# Reading a nanobody's interface with UvsY

We start with a 126-residue nanobody that lies across a largely helical face of its target, UvsY, holding on mainly through its CDR2 and CDR3 loops.

The target: MNFESLRNKFEKLRKDWAEDSAVDFQFKNKQYTTDLGQLALDIPFQHNKYLNHYTDIQQIKTSLEFEIRKVVKEKREYYSGEADAKTYAAKPFGSSIKTSEKMKVYLESDDEIINLEAKIKYLEQMLYWLDQVMKQISNRGFQIKSAIEWEKFVNGQ

The starting nanobody: DVQLVESGGGLVQAGGSLRLSCAASGFTINDANMYWGRQAPGKGREWVSGILRKGDLTAYASSVKGRFTISRDNAKNTLYLQMNNLKPEDTALYYCVKEPTFSYDDDDESDDLYYWGQGTQVTVSS

Computed backbone of the complex, before any changes:
């Protein structure tokens, strides 16, 4: 999957998940008791939904981190002249990079490495966003509990 | 091909019961978050009940809690909605929904989409 396809897929899913995470969670002025118990019961459902998404994305990121290690090794061999003859027949490279400073430049500018790094970085951004969603869901639980305690205080309990 | 086929609707008197079924094909039902939705004439779609993948964690809309029970049978690849103590306001077209799951596979984007069936009509007379 190329980076643009990955980004478009996650942007659509993020929008869908944001809309799906909208619980009808409105504090009505002067009346909290009718729906507060139901909202509290939905919190574990919503939290586990996003935890499952987080776990799935973390596994993909880990797979890409292993893949990029292998690709970097292959590219080091290619740029240093140490790949096999079939590799140079398919993609000629008429130099042999000998210094670490030059090798760093060639690896950092390699399109395959750049594409994998962009995917990993984007998945890190999605993991951060999911972590923030789960924190907001937990905070809703605290807000519901606080509203119940305030209602008890107002009614003389 | 992902397909969802609902059945079990019909006409029932208030206070009665129905059990809706949603037969799933093209995916393993335990691998997706599933929910029931409904749409009454002239109204928008309403989320009714959901069940998370790979588990038994469920949730219900407040209007149906205590009366409706969502479940699934993984051996039959089927989702159920047991509806008890039905009321005229429960009259609607009921449909099951498969939520998107992320797939990294470039050649298979079917997991990234919502799927729903044609629905089954439930009519509750007073």
């Amino acid at each position: 999957m190329n980076f643009e396809s990955l980004r478009n897929k996650f942007e659509k899913l993020r929008k869908d998940w944001a809309e799906d995470s909208a619980v009808d969670f409105q504090f009505k002025n002067k009346q909290y008791t009718t729906d507060l118990g139901q909202l509290a019961l939905d919190i574990p459902f919503q939290h586990n939904k996003y935890l499952n998404h987080y776990t799935d994305i973390q596994q993909i990121k880990t797979s890409l981190e292993f893949e990029i290690r292998k690709v970097v090794k292959e590219k080091r061999e290619y740029y240093s002249g140490e790949a096999d003859a079939k590799t140079y027949a398919a993609k000629p490279f008429g130099s042999s990079i000998k210094t670490s400073e030059k090798m760093k430049v060639y690896l950092e500018s390699d399109d395959e490495i750049i594409n994998l790094e962009a995917k990993i970085k984007y998945l890190e951004q999605m993991l951060y966003w999911l972590d923030q969603v789960m924190k907001q869901i937990s905070n809703r639980g605290f807000q519901i509990k606080s509203a119940i305690e305030w209602e008890k205080f107002v009614n003389g309990q | 091909d992902v397909q969802l086929v609902e059945s079990g609707g019909g006409l029932v008197q208030a206070g009665g019961s129905l059990r809706l079924s949603c037969a799933a094909s093209g995916f393993t039902i335990n691998d997706a978050n599933m929910y029931w939705g409904r749409q009454a004439p002239g109204k928008g779609r309403e989320w009714v009940s959901g069940i998370l993948r790979k588990g038994d964690l469920t949730a219900y809309a407040s209007s149906v809690k205590g009366r409706f029970t969502i479940s699934r049978d993984n051996a039959k690849n089927t989702l159920y909605l047991q509806m008890n103590n039905l009321k005229p306001e429960d009259t609607a077209l009921y449909y099951c929904v498969k939520e998107p799951t992320f797939s990294y596979d470039d050649d298979d984007e079917s997991d990234d989409l919502y799927y729903w069936g044609q629905g089954t009509q439930v009519t509750v007379s007073s």

Numbering is sequential along each chain, with no antibody scheme. Every structure and binding outcome here is computed, not measured.

In CDR2, the binder's L52, L57 and A59 gather around the target's F45, and the binder's R53 forms a salt bridge with the target's D56. In CDR3, F102 and Y104 cover a mostly nonpolar patch that includes the target's L6, F10, I60 and L64. This is our best design so far, and we mutate it.

## 1. R53T and Y104D

When R53T and Y104D are introduced into the starting design, predicted binding declines sharply. The mutant has no reliable pose, so we can only reason from what it gives up. Threonine cannot replace arginine's salt bridge to the target's D56, and aspartate puts a charge where a ring lay against the target's I60 and L64. Either could be costly.

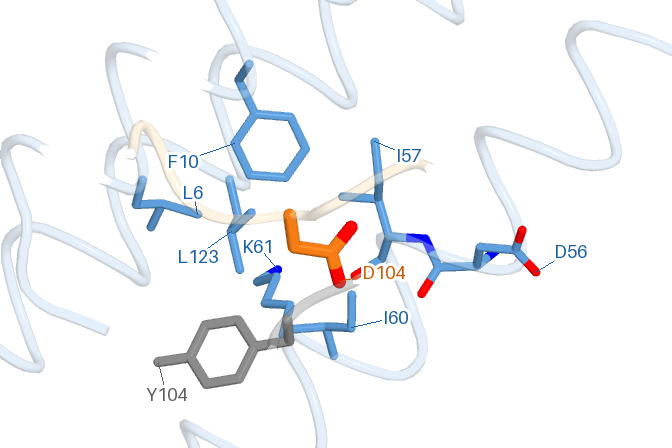
Y104D laid onto the earlier pose near the target's L6, F10 and I60, with the old side chain gray, the new one orange and target residues blue. Each close-up shows one of several predicted models, with close polar atoms joined by dashes; the discussion ignores those that don't recur across predictions.

## 2. P100Y and D107N

The binder bearing P100Y and D107N is predicted to engage the target far more tightly than the best design so far. Proline only grazed the target, whereas Y100 hydrogen-bonds to the target's K9 and rests against its L13. N107 brushes the target's M1 and K9. The pose shifts, and the binder's E99 gains a hydrogen bond to the target's H53. Tyrosine's reach is a plausible explanation, though we cannot separate the mutations. We carry both forward.

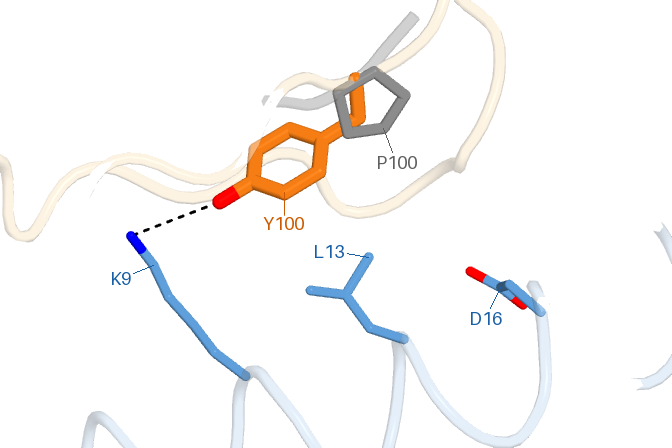
P100Y beside the target's K9, L13 and D16.

## 3. G50L and A59S

Mutant G50L/A59S behaves as a compromised binder in the prediction. S59 keeps alanine's contact with the target's F45 and adds a hydrogen bond to its D42. But L50 finds no steady partner, and the binder's Y35 loses F45. Perhaps leucine disturbs this corner; an extra hydrogen bond evidently guarantees nothing.

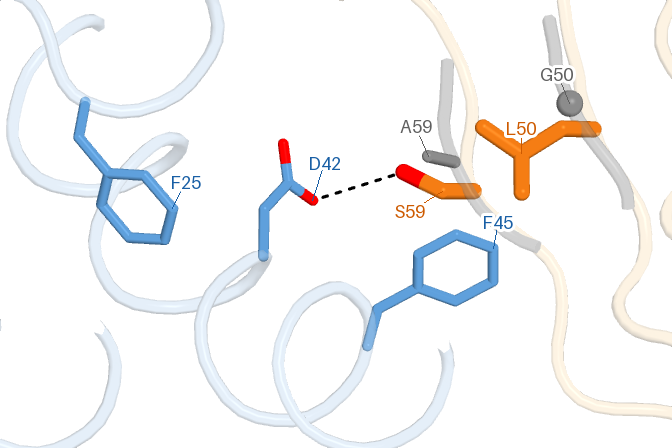
G50L and A59S near the target's F25, D42 and F45.

## 4. N107D and Y114K

When N107D and Y114K enter the best design so far, modelled binding declines. Y114 had hydrogen bonds to the target's D20 and K49. In the shifted pose, neither K114 nor the restored D107 holds a steady contact. You might expect lysine to find a nearby target aspartate, but opposite charges still need suitable geometry.

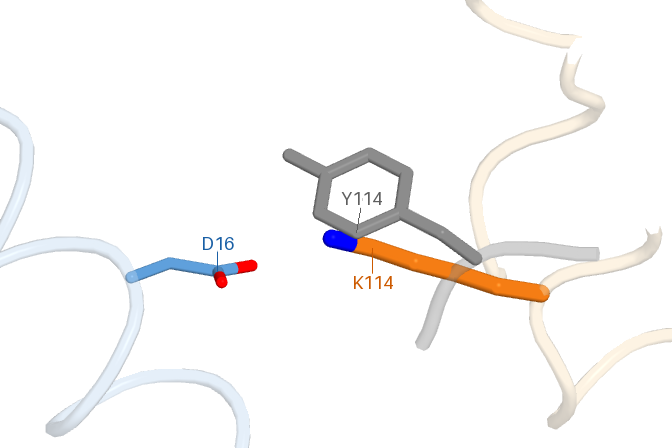
Y114K near the target's D16, with the old binder laid onto the new pose.

## 5. G50D and N107R

The binder bearing G50D and N107R is predicted to engage the target more tightly than the best design so far. D50 lies against the target's F45, which glycine only skimmed, while R107 has no steady partner. The pose shifts: the binder's F102 gains the target's H53 and I57, though Y100 leaves the target's L13 and E99 loses its salt bridge. Better seating may explain the gain, but neither mutation is tested alone. We carry both forward.

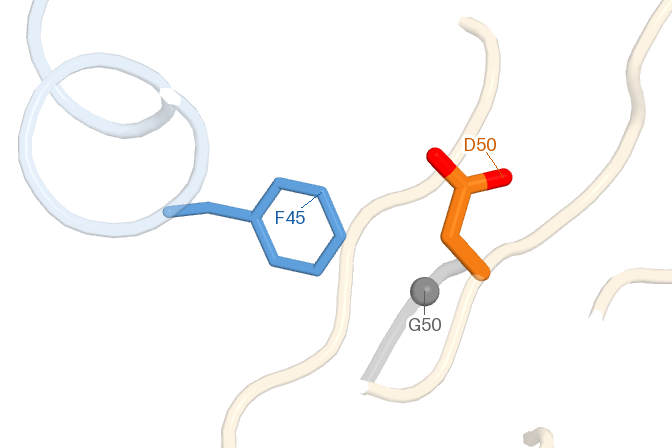
G50D beside the target's F45.

## 6. L52S and L113W

Mutant L52S/L113W behaves as a severely compromised binder, with no dependable predicted pose. The binder's L52 nestled among the target's F45, N48 and K49, and L113 lay against the target's K12 and L13. Remember that lysine's long stem offers nonpolar surface too. Serine probably covers too little, and tryptophan may demand too much room.

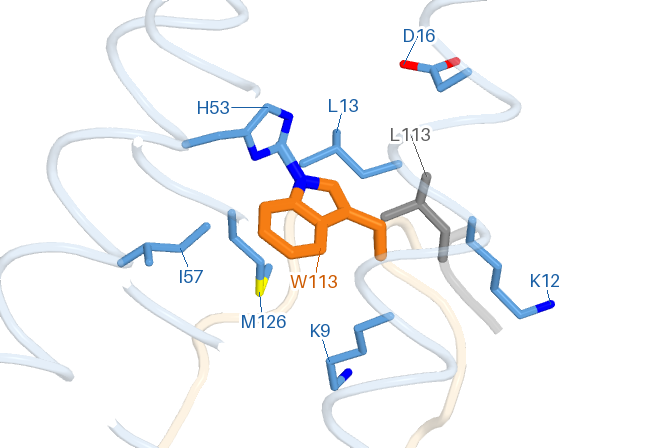
L113W near the target's K9, K12, L13 and D16.

## 7. L52P and F102Y

When we introduce L52P and F102Y, predicted binding declines steeply. Proline gives up leucine's packing and only grazes the target's N52. Y102 hydrogen-bonds to the target's H53 but loses its K9 and F10. As the pose shifts, the binder's R53 loses the target's N52. New polar contacts apparently do not repay the disrupted fit.

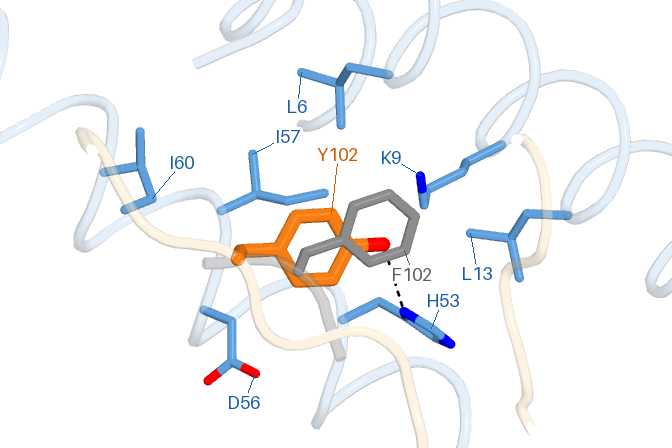
F102Y among the target's L6, H53, D56, I57 and I60.

## 8. R53Y and F102R

The binder bearing R53Y and F102R is expected to engage the target far less tightly than the best design so far. No convincing pose emerges. Tyrosine lacks the charge that paired with the target's D56, while arginine brings charge to the largely greasy patch around the target's L6, F10 and I57. Both look chemically mismatched.

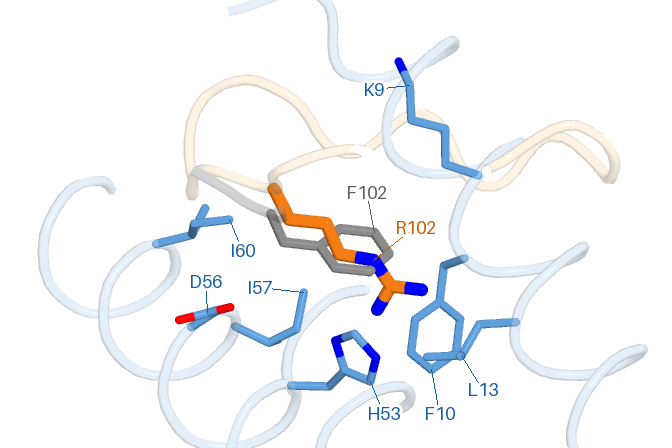
F102R laid onto the earlier pose near the target's F10, L13, H53 and I57.

## 9. Y100R and Y114E

Mutant Y100R/Y114E is modelled as a badly compromised binder, without a settled pose. Y100 rested on the target's K9, and Y114 packed against and hydrogen-bonded to the target's D16. Each replacement would face a charge of its own sign, so repulsion may compound the loss of the rings.

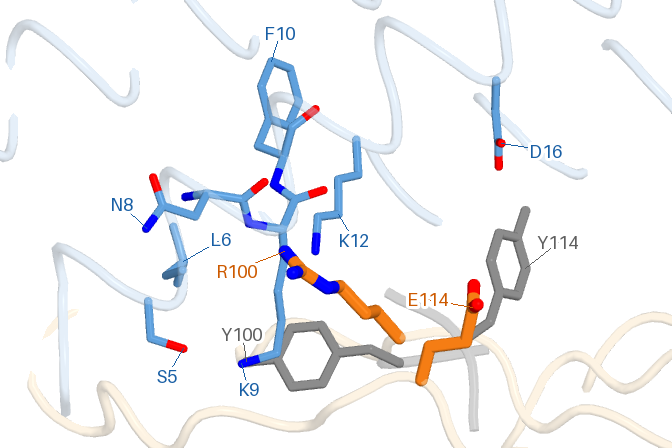
Y100R and Y114E laid onto the earlier pose near the target's K9, K12 and D16.

## 10. L52A and Y100H

When L52A and Y100H go into the best design so far, predicted binding falls sharply, and the pose is uncertain. Alanine probably cannot span the target's F45, N48 and K49 as leucine does. Histidine keeps a ring for the target's K9, but a smaller, more polar one. We cannot say which matters more.

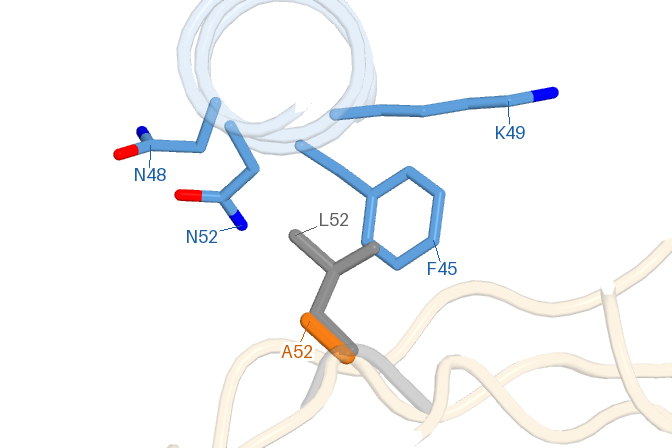
L52A laid onto the earlier pose beside the target's F45, N48, K49 and N52.

## 11. Y100G and L113P

The binder bearing Y100G and L113P is predicted to hold the target much less tightly than the best design so far. Again we have no trustworthy pose. The mutations remove side chains that covered the target's K9, K12 and L13. Glycine also loosens a backbone and proline constrains it, so CDR3 may change shape.

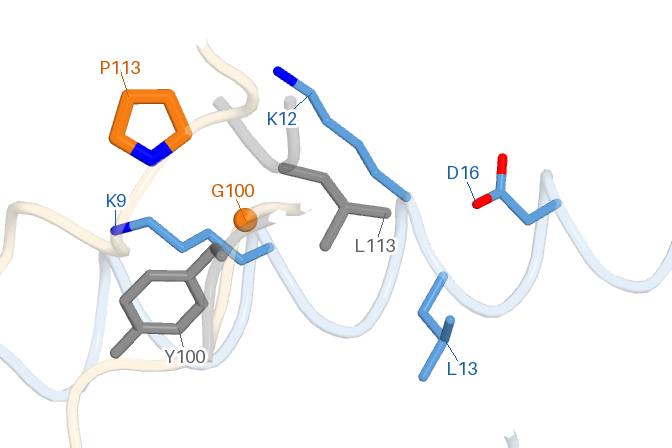
Y100G and L113P laid onto the earlier pose near the target's K9, K12 and L13.

## 12. R53K and L113I

Mutant R53K/L113I behaves as a compromised binder in the prediction. K53 keeps the salt bridge to the target's D56 but loses arginine's hydrogen bond to the backbone of the target's N52. I113 retains the target's K12 and L13 and adds K9. The missing bond suggests that arginine offers more than charge, although isoleucine's different branching could also contribute.

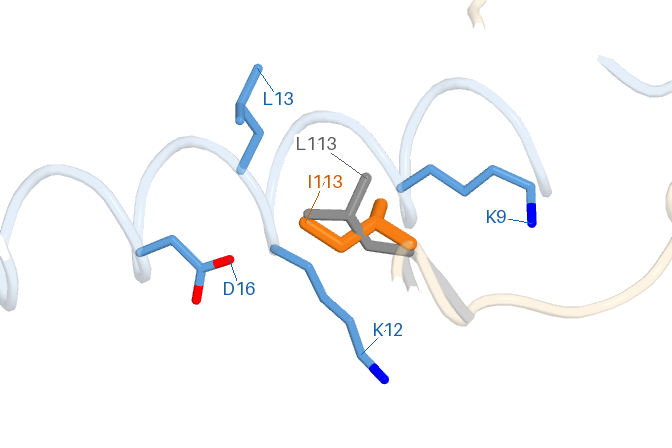
L113I beside the target's K9, K12 and L13.

## 13. E109L and L113F

When E109L and L113F are introduced, computed binding declines greatly. E109 only brushed the target's N2 and S5, and leucine finds no steady partner. F113 leaves the target's L13 for N8 and K9, keeping K12. Meanwhile the binder's S110 and D111 lose hydrogen bonds to the target's S5, K9 and N8. Despite gains elsewhere, this stretch of CDR3 seems to be unseated.

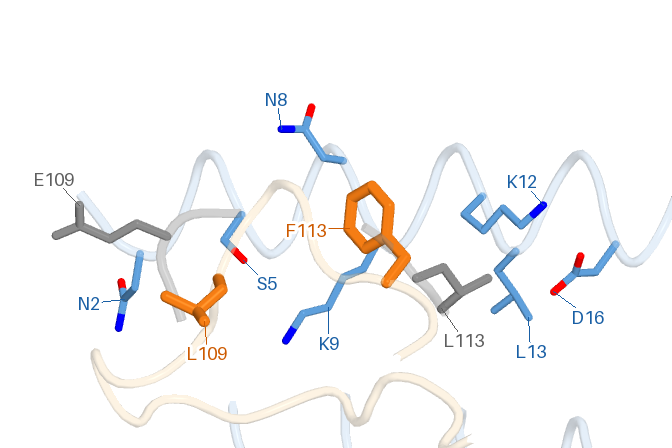
E109L and L113F along the target's S5, N8, K9, K12 and L13.

## 14. F102E and Y104F

The binder bearing F102E and Y104F is predicted to engage the target far less tightly than the best design so far. It adopts a different pose, where E102 has no steady contact and F104 retains only the target's S63. Glutamate likely suits the nonpolar patch poorly, and phenylalanine lacks the hydroxyl that bonded to the target's E67.

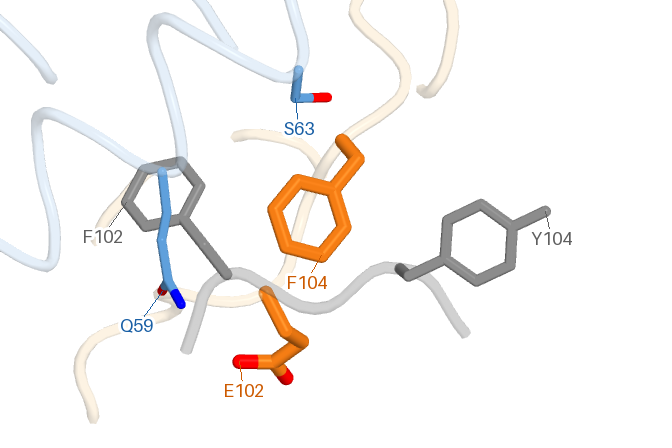
F102E and Y104F near the target's Q59 and S63, with the old binder laid onto the new pose.

## 15. D50A and S103P

Mutant D50A/S103P comes out as a heavily compromised binder, with no reliable modelled pose. Alanine offers the target's F45 less surface than aspartate did. S103 had only fleeting contact with the target's M1 and I60, but it sits between the binder's F102 and Y104, so proline could misalign both rings.

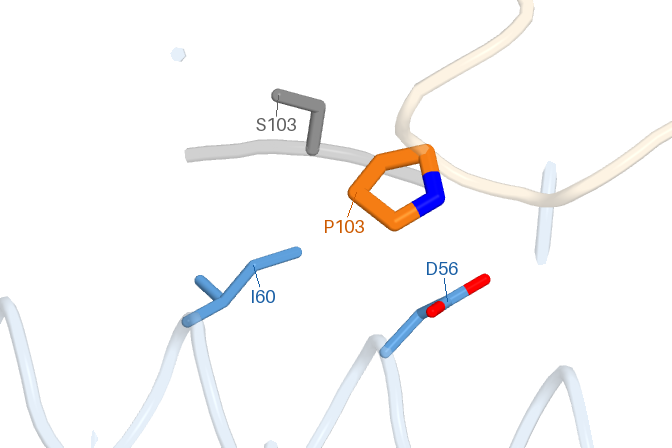
S103P near the target's D56 and I60.

## 16. S103N and S110D

When we introduce S103N and S110D, predicted binding drops steeply. N103, like serine, merely skims the target. D110 forms a salt bridge with the target's K9, but S110's backbone hydrogen bonds to the target's S5 and K9 disappear. The binder's D108 also loses the target's S5, and D111 loses N8. The salt bridge seems a poor trade for that network.

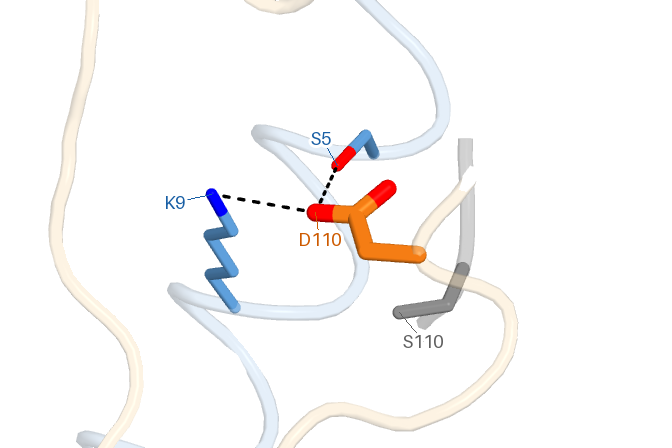
S110D beside the target's S5 and K9.

## 17. L57I and Y104L

The binder bearing L57I and Y104L is expected to engage the target less tightly than the best design so far. The binder's I57 preserves leucine's contacts with the target's F45 and N48. L104 keeps the target's I60 and S63 but loses M1, L64 and the hydrogen bond to E67. The contacts point toward position 104, without proving it responsible.

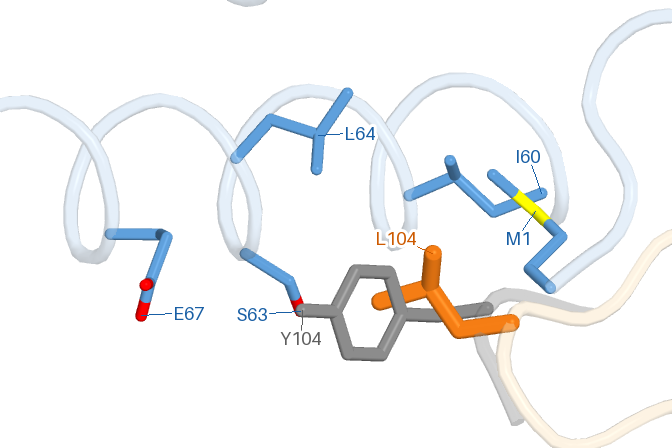
Y104L near the target's M1, I60, S63, L64 and E67.

## What UvsY asks of a binder

The best design overall is mutant 5, carrying G50D, P100Y and D107R relative to the start. It is predicted to bind far better than the starting nanobody, through a confidently modelled interface.

Its sequence: DVQLVESGGGLVQAGGSLRLSCAASGFTINDANMYWGRQAPGKGREWVSDILRKGDLTAYASSVKGRFTISRDNAKNTLYLQMNNLKPEDTALYYCVKEYTFSYDDRDESDDLYYWGQGTQVTVSS

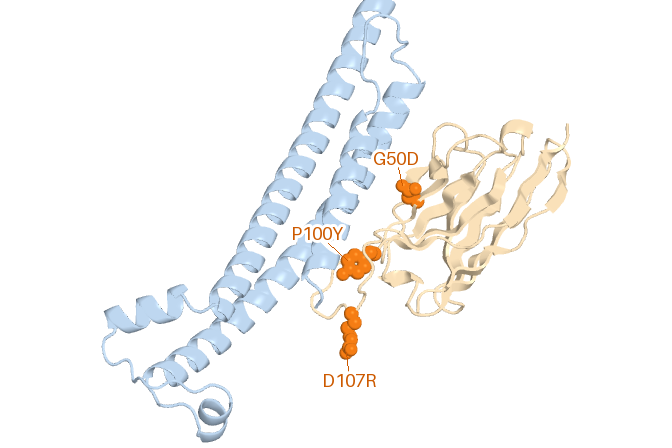
The final complex, with the target pale blue, the binder pale orange and side chains that differ from the start as orange spheres.

So what do the predictions favor? Mutations always came in pairs, so these preferences are inferences. In CDR2, they favor the binder's D50, L52, L57 and A59 packed around the target's F45, and arginine at 53, which supplies both a charge for the target's D56 and a hydrogen bond to its backbone.

In CDR3, they favor rings: phenylalanine at 102 on the target's L6, F10 and I57, and tyrosines at 100, 104 and 114 against the target's K9, I60 and D16 respectively, with Y104 also reaching E67. The binder's D108, S110, D111 and D112 supply hydrogen bonds and salt bridges along the target's first helix, where leucine at 113 fits against K12 and L13. R107 has no steady contact, so its role is unexplained.

The predictions argue against replacing those rings with charged residues, shrinking the binder's L52, enlarging L113, or placing proline at 52, 103 or 113. They also caution against buying a new polar contact at the expense of the packing and backbone hydrogen bonds already in place.